# Fitting a helical minibinder to the Hiyaavirus head-to-tail stopper

This site on the head-to-tail stopper from Hiyaavirus mixes aromatic rings, methionines and isoleucines with positively charged side chains, spread across strands, loops and a bit of helix. A binder has to cover the greasy surfaces without stranding nearby polar groups away from water.

Target sequence: MKQIPGFMMRHKIFVEPFIGTNAAGEVYGLKAEVKCHFIEKRQMVRNAQGEEVTSNSSYITTPDHRPKENSRVLTPTGGTAKVVAVEYNSWPGMDVPANTAVYLD

The starting minibinder, 81 residues long: SEEAERLLAYLRERLMRGEVEKASARIVRYMRKHGFSQEDIDWVLRVMGFFAALEFSSEEEKREYTEALVGVFERLLRAAQ

Backbone model:
């Protein structure tokens, strides 16, 4: 099976999956590397609860990437950001998902 | 090859304009006419769907990615002909 051409996923990020919250704060799982297309762009997006939230950056990657909201992301610029929204996109006329878009605060 | 060259020029123009649906429809039509497998057609649509989701910081970056994508499709089309 042919893969998405690598020139469209030139960036690397590291995702720490959100597990939950305890008395000490937010709990994250093991960090994983994700190849993606990273974009620094301010935009308004809707989260899973339908609330409008501000996003200052985002990344696009393969459709099998399914991060939870509140996951922590180590960005290509060396900073950290929180997942505020996730979109699972399909191309019209396709039988399978095309990509996952993840919006960061 | 002349038909293929016209297709590639059409793809380049539509993709630079952000008209990914039009570009996708034209290459799929070409591929069906020329006997490409459904697996190849599905892959092209998946690649186009990913491209449609990209955002570029400049027109120059958009052109760079567009030319790279057109090159990928040119190689696919040449391998079958």
């Amino acid at each position: 099976m042919k893969q998405i051409p690598g020139f469209m996923m030139r960036h690397k990020i590291f995702v720490e999956p959100f597990i939950g919250t305890n008395a000490a704060g937010e709990v994250y799982g093991l960090k994983a590397e994700v190849k993606c297309h990273f974009i620094e762009k301010r935009q308004m997006v809707r989260n899973a609860q339908g609330e409008e939230v501000t996003s200052n950056s985002s990344y696009i990657t393969t459709p099998d990437h399914r991060p939870k909201e509140n996951s922590r992301v180590l960005t290509p610029t060396g900073g950290t950001a929180k997942v505020v929204a996730v979109e699972y996109n399909s191309w019209p006329g396709m039988d399978v998902p095309a990509n996952t878009a993840v919006y960061l605060d | 090859s002349e038909e293929a060259e016209r297709l590639l020029a059409y793809l380049r123009e539509r993709l630079m304009r952000g008209e990914v649906e039009k570009a996708s429809a034209r290459i799929v039509r070409y591929m069906r006419k020329h006997g490409f497998s459904q697996e190849d057609i599905d892959w092209v649509l998946r690649v186009m769907g990913f491209f449609a989701a990209l955002e570029f910081s400049s027109e120059e970056e958009k052109r760079e990615y567009t030319e790279a994508l057109v090159g990928v499709f040119e190689r696919l089309l040449r391998a079958a002909q």

Each mutant was built on the best design so far, called the baseline, and compared with it. Every structure and binding effect described here was computed rather than measured.

## W43Q and E55L

Applied to the starting design, W43Q and E55L were predicted to strongly disfavor binding. In binder helix 3, W43 had packed against target K2 and P5 and hydrogen-bonded to the Q3 backbone. The binder's loop residue E55 had engaged target H37, I39 and K41. The mutant had no reliable bound structure, and neither mutation could be singled out.

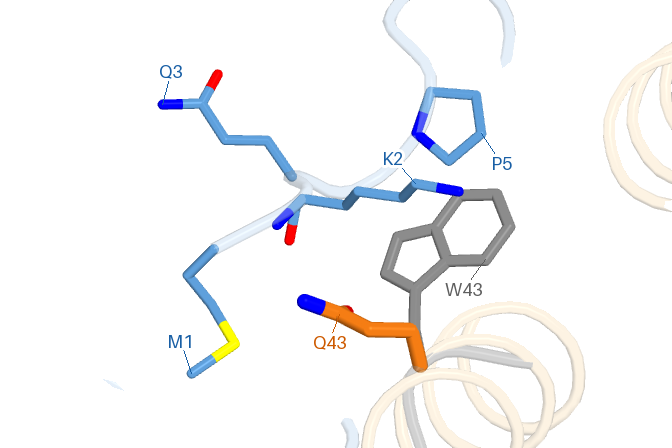
W43Q overlaid on the baseline pose, with the old side chain gray, the new one orange, and target K2, Q3 and P5 blue. These views use one predicted model apiece and draw its polar contacts as dashes; the description keeps to bonds found in a majority of the models.

## V20A and L76K

There was reason to expect much weaker binding with V20A and L76K. V20, in binder helix 2, had rested against target W91, while L76 in helix 4 only grazed target K2. No convincing complex emerged. Alanine may have covered too little of the tryptophan, or the two lysines may have repelled each other.

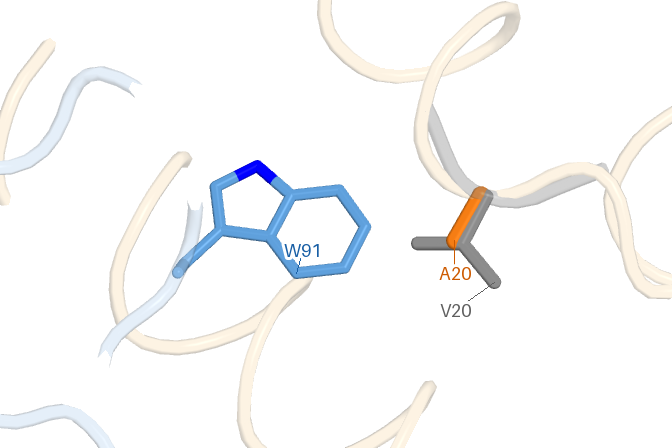
V20A overlaid on the baseline pose beside target W91.

## F50E and A53L

When modelled, F50E and A53L hurt binding badly. From binder helix 3, F50 had nestled among target I4, M8, M9, I60, T61 and N99, with A53 also touching I60. The mutant could not be placed with confidence. Burying a carboxylate in that largely nonpolar pocket was probably costly, though leucine's bulk may also have mattered.

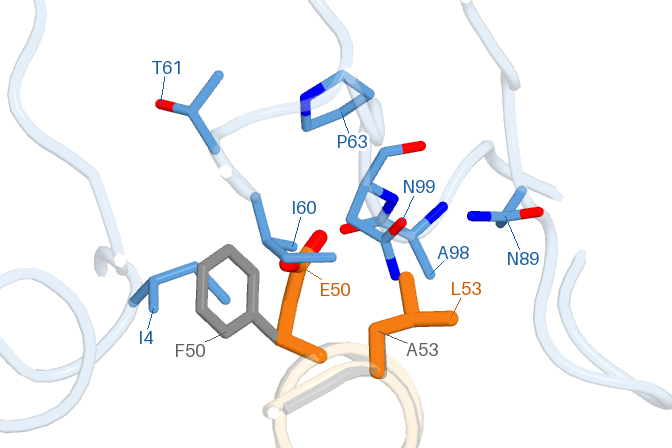
F50E and A53L overlaid on the baseline pose near target I4, I60, T61 and N99.

## L69F

As a result of L69F, much of the predicted affinity was lost. L69, in binder helix 4, had packed against target F7, and with phenylalanine the binding mode became uncertain. Both side chains are hydrophobic, which suggested a problem of size or shape.

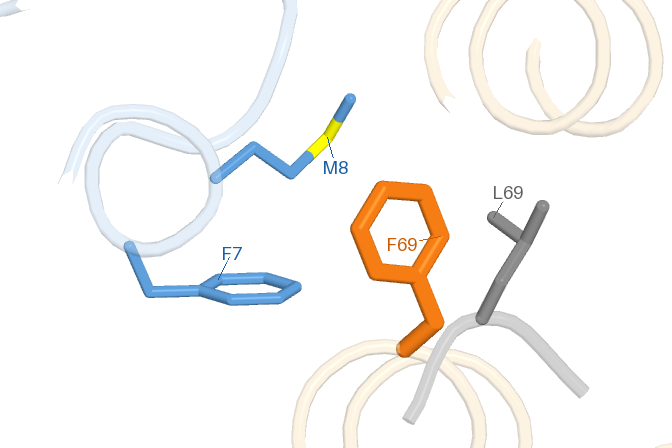
L69F beside target F7 and M8.

## E39Q

E39Q seemed inconsequential for predicted binding, and it was not kept. E39, in binder helix 3, had only brushed target M1, and glutamine made no lasting contact. This peripheral charge apparently mattered little.

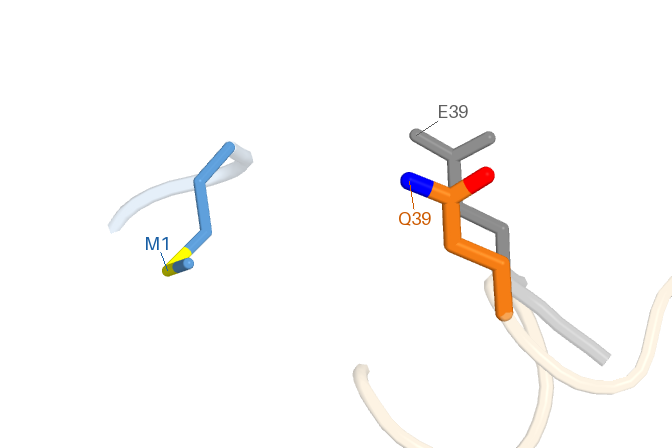
E39Q beside target M1.

## E21G and L54Y

Applied to the baseline, E21G and L54Y strongly disfavored modelled binding. Glycine in binder helix 2 gave up most of E21's contact with target W91. In the binder's loop, tyrosine kept L54's packing against target M8 and H37 and added a hydrogen bond to H37. Other contacts appeared too, but lost W91 coverage or glycine's tendency to loosen helices may have outweighed them.

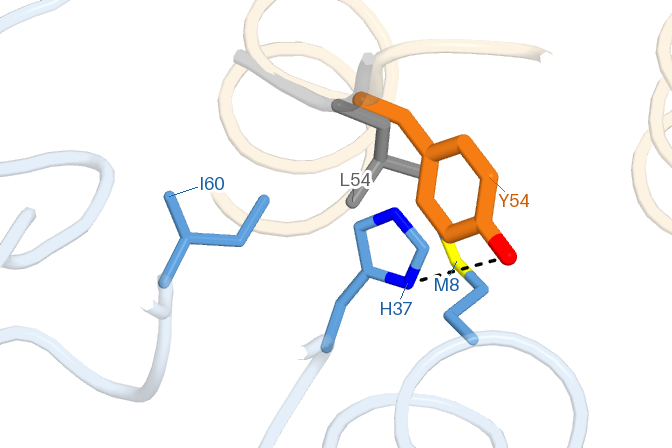
L54Y beside target M8, H37 and I60.

## W43H

W43H alone was expected to make binding far weaker. The binder's tryptophan had both packed against target K2 and P5 and bonded to the Q3 backbone, whereas histidine yielded no dependable pose. Its smaller ring can donate a hydrogen bond, but perhaps could not do both jobs.

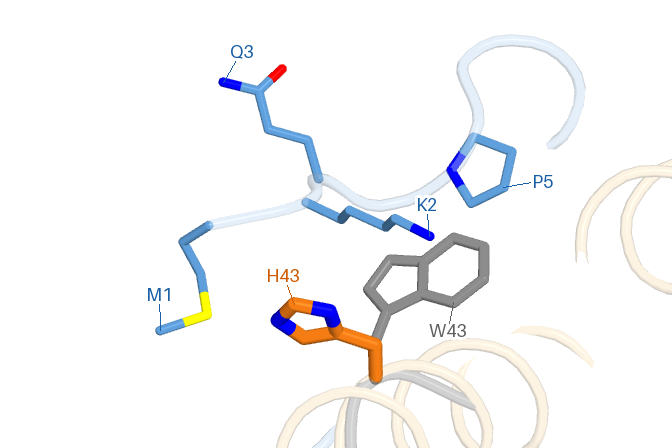
W43H overlaid on the baseline pose near target K2, Q3 and P5.

## D40Y and F50I

Binding was computed for D40Y and F50I, which hurt it severely. In binder helix 3, tyrosine removed the charge behind D40's salt bridge to target K2, while isoleucine replaced the pocket-filling ring with a shorter, branched group. Either could explain why no clear complex formed.

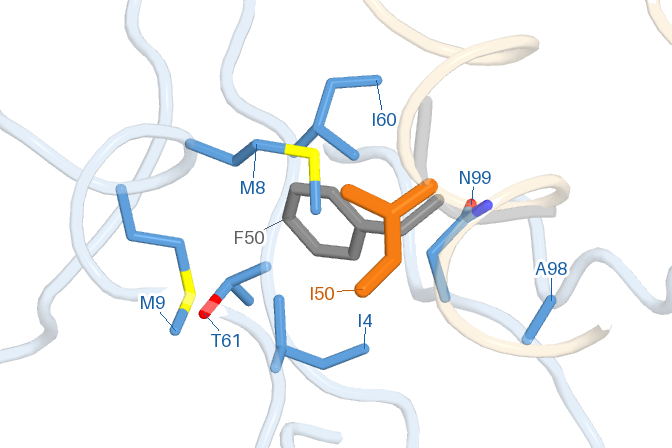
F50I overlaid on the baseline pose near target I4, M8, M9 and I60.

## L69K

With L69K, predicted affinity fell sharply. The binder's hydrophobic partner for target F7 became a charged one, and the model found no settled arrangement. Stripping water from lysine was a plausible cost.

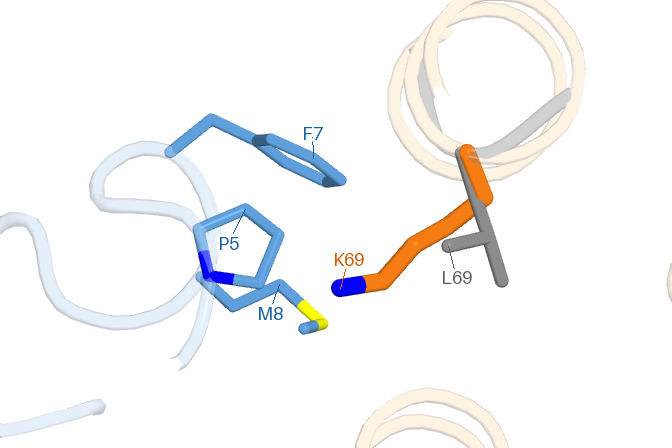
L69K overlaid on the baseline pose near target P5, F7 and M8.

## S24K and F50M

S24K and F50M appeared highly unfavorable to predicted binding. The small S24 in binder helix 2 had sat against target W91, where lysine may have been crowded. Methionine kept position 50 greasy but lacked a rigid, flat face for the target's pocket. Without a trustworthy pose, both explanations stayed open.

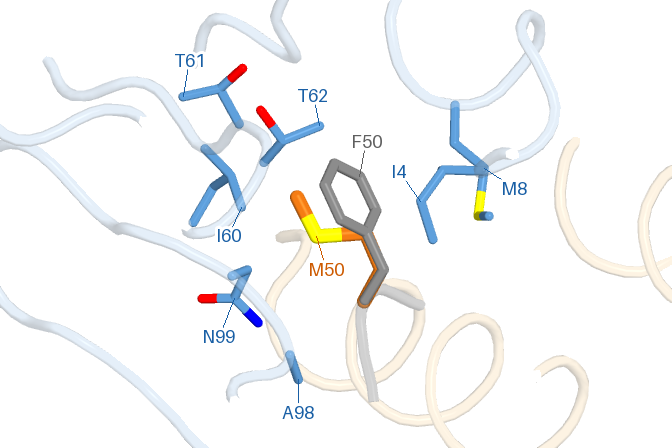
F50M overlaid on the baseline pose near target I4, M8, I60 and N99.

## E55Q

Introduced into the baseline, E55Q favored predicted binding and was carried forward. This binder loop position kept its backbone hydrogen bond to target H37 and its packing against I39, while the salt bridge to target K41 became a hydrogen bond. A neutral amide is cheaper to partly bury than a carboxylate, which may have more than repaid the lost attraction.

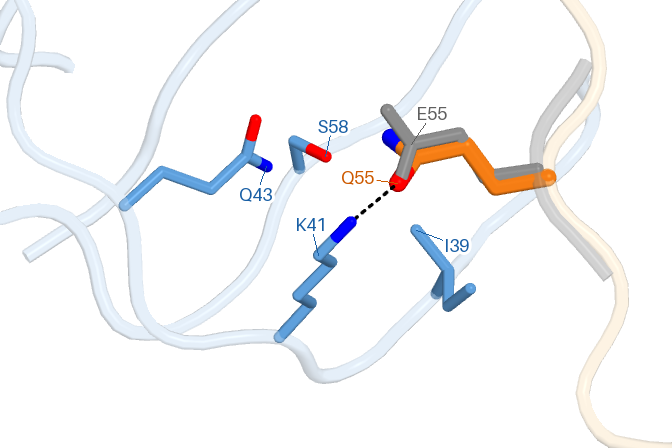
E55Q beside target I39, K41 and Q43.

## F56E and Y65L

The models gave reason to expect much weaker binding from F56E and Y65L. The binder's loop residue F56 had only skimmed target I39, but Y65 in helix 4 had lain across target F7, M8, R10 and H37, hydrogen-bonding to R10. The mutant's placement was unresolved. Losing the broad ring looked the likelier cause, although neither mutation was tested alone.

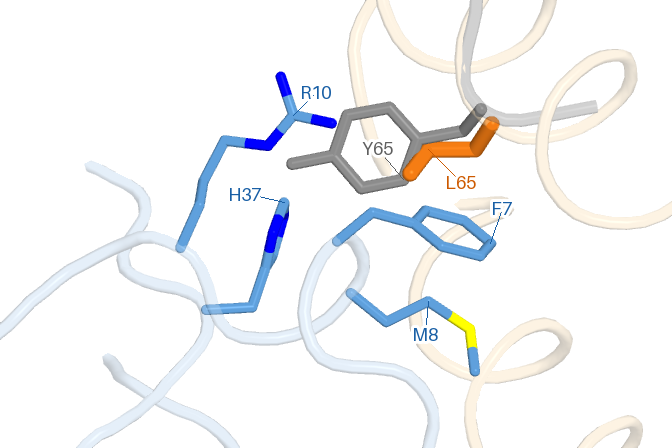
Y65L overlaid on the baseline pose near target F7, M8, R10 and H37.

## L69Y

When evaluated, L69Y greatly hurt predicted binding. Tyrosine packed against target M8 instead of F7. Binder F51 and L54 lost their hold on M8, and binder V47 lost target P5. Despite new contacts with target W91, the larger ring seemed to disrupt the surrounding fit.

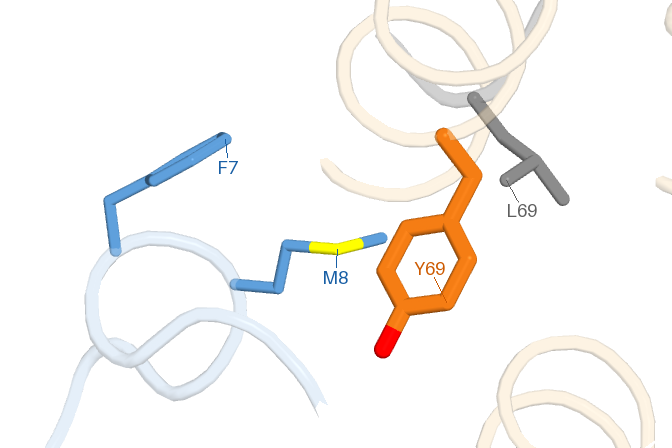
L69Y beside target F7 and M8.

## Q55L and S57K

As a result of Q55L and S57K, predicted affinity was gained, and both joined the baseline. Leucine gave up the hydrogen bond to target K41 but retained the backbone bond to H37 and the packing against I39. Binder loop position 57, previously without a steady partner, now also leaned on I39. Elsewhere, contacts formed with target W91, P92 and G93.

Leucine and lysine's hydrocarbon stem may together have covered I39 better. The result also hinted that W43Q had been the main liability in the first mutant, which likewise carried L55.

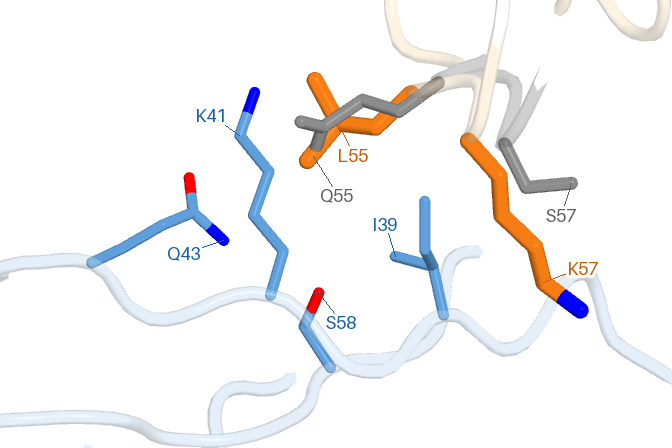
Q55L and S57K beside target I39, K41 and Q43.

## F50I and V72F

Placed in this baseline, F50I and V72F looked very unfavorable to modelled binding. Isoleucine still reached target I4, M8 and M9 but lost I60, T61 and N99, apparently filling only one side of the pocket. In binder helix 4, position 72 kept target P5 but lost F7, so it may have shared the blame.

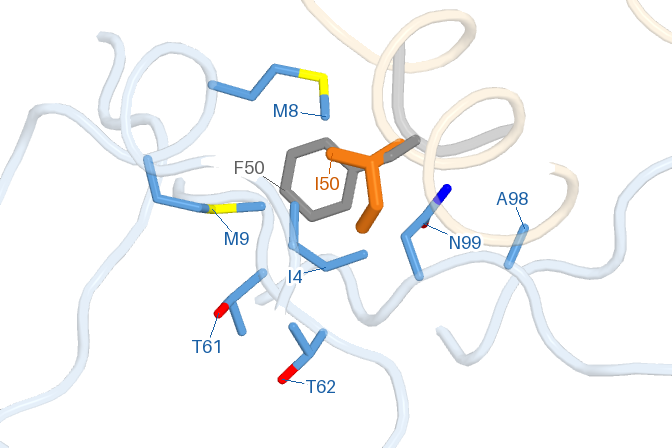
F50I among target I4, M8, M9, T61 and N99.

## L69P

Applied to the baseline, L69P was predicted to disfavor binding heavily. No credible complex remained. Proline lacks the backbone NH that a helix uses for hydrogen bonding, so it probably distorted binder helix 4 besides removing the leucine that met target F7.

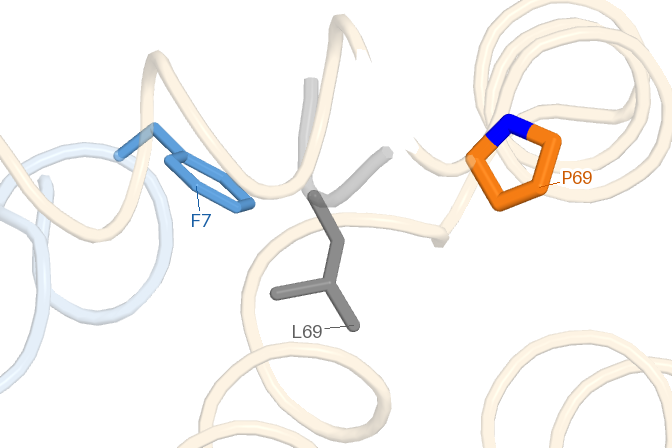
L69P overlaid on the baseline pose beside target F7.

## Q38E and R46W

Q38E and R46W were expected to strengthen binding, and both entered the baseline. In binder helix 3, R46 had touched target M1 and M94 and hydrogen-bonded to the K2 backbone. Tryptophan instead packed among target Q3, I4, P63, M94 and A98 and bonded to the A98 backbone, although binder L45 lost target W91.

A broad ring with its own hydrogen-bond donor plausibly suited this mostly nonpolar patch. Position 38 made no steady target contact before or after, but an indirect contribution could not be excluded.

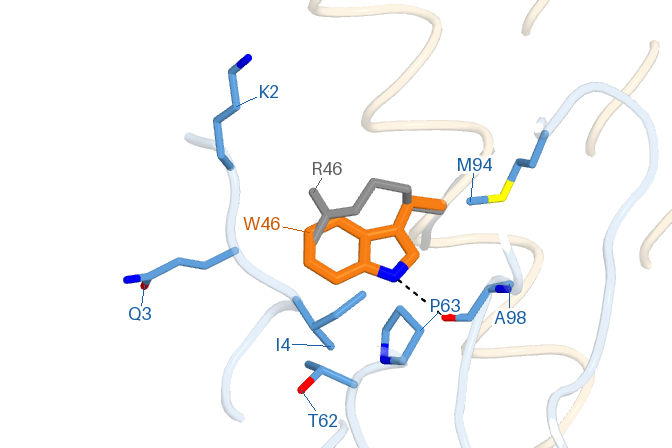
R46W among target Q3, I4, P63, M94 and A98.

## E21K and L54A

Binding was modelled for E21K and L54A, which damaged it badly. Binder E21 had lain against target W91 and P92, and binder L54 against target M8 and H37. The mutant had no well-defined pose. Reversing the first residue's charge or trimming the second to a methyl group could each have been responsible.

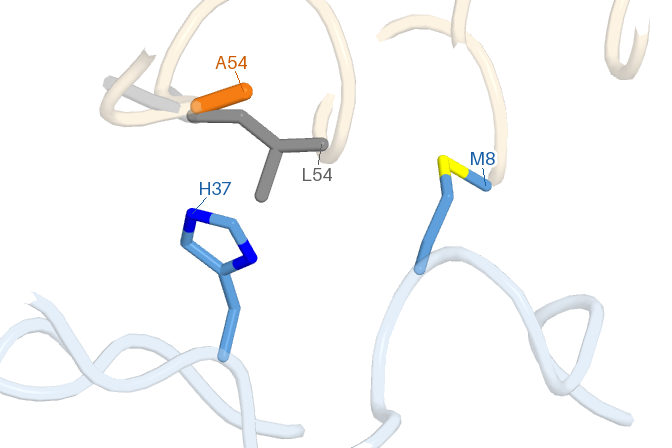
L54A overlaid on the baseline pose near target M8 and H37.

## F50D and L69I

F50D and L69I brought a large loss of predicted affinity. Aspartate offered a short, charged group to the target's greasy pocket, while isoleucine changed the branching next to target F7. The binder's position became uncertain. The charge was the more obvious suspect, but the pairing left that unproven.

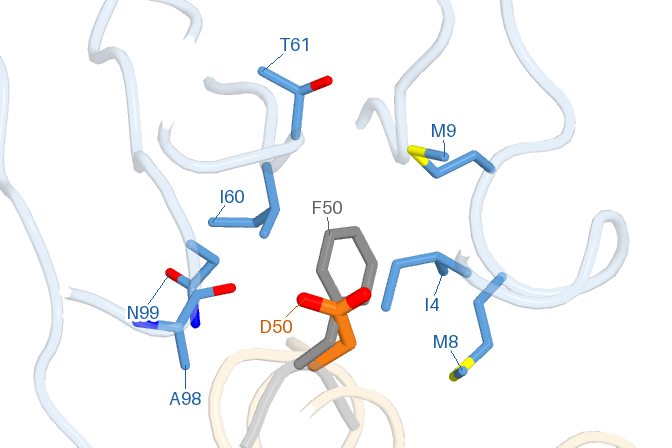
F50D overlaid on the baseline pose near target I4, M8, M9 and I60.

## The final design

The best design carried Q38E, R46W, E55L (by way of E55Q) and S57K, and was predicted to bind far better than the start, with a confidently modelled interface.

Final sequence: SEEAERLLAYLRERLMRGEVEKASARIVRYMRKHGFSEEDIDWVLWVMGFFAALLFKSEEEKREYTEALVGVFERLLRAAQ

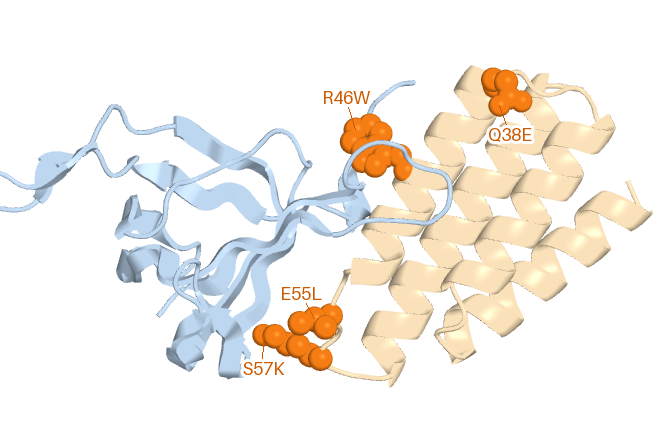
The final complex, with the target pale blue, the binder pale orange and side chains that differ from the start as orange spheres.

## What this target wants

The predictions favored large aromatics along binder helix 3: F50 spanning the target pocket from M8 to I60, W43 against target K2 and P5, and W46 near target P63 and M94. Both tryptophans also hydrogen-bonded to the target's backbone. In helix 4, they favored leucine at 69 against target F7, with Y65 alongside.

In the binder's loop, the preferred arrangement had L54 on target M8 and H37, and L55 and K57 on target I39, with no need for a salt bridge to K41. Binder V20, E21 and S24 covered target W91, though each was only changed alongside another mutation.

The predictions argued against shrinking W43 or putting an aromatic, lysine or proline at 69. Every mutant that replaced F50 also fared far worse, albeit always with a second mutation. At these positions, the models appeared to reward a matching shape as well as hydrophobic character.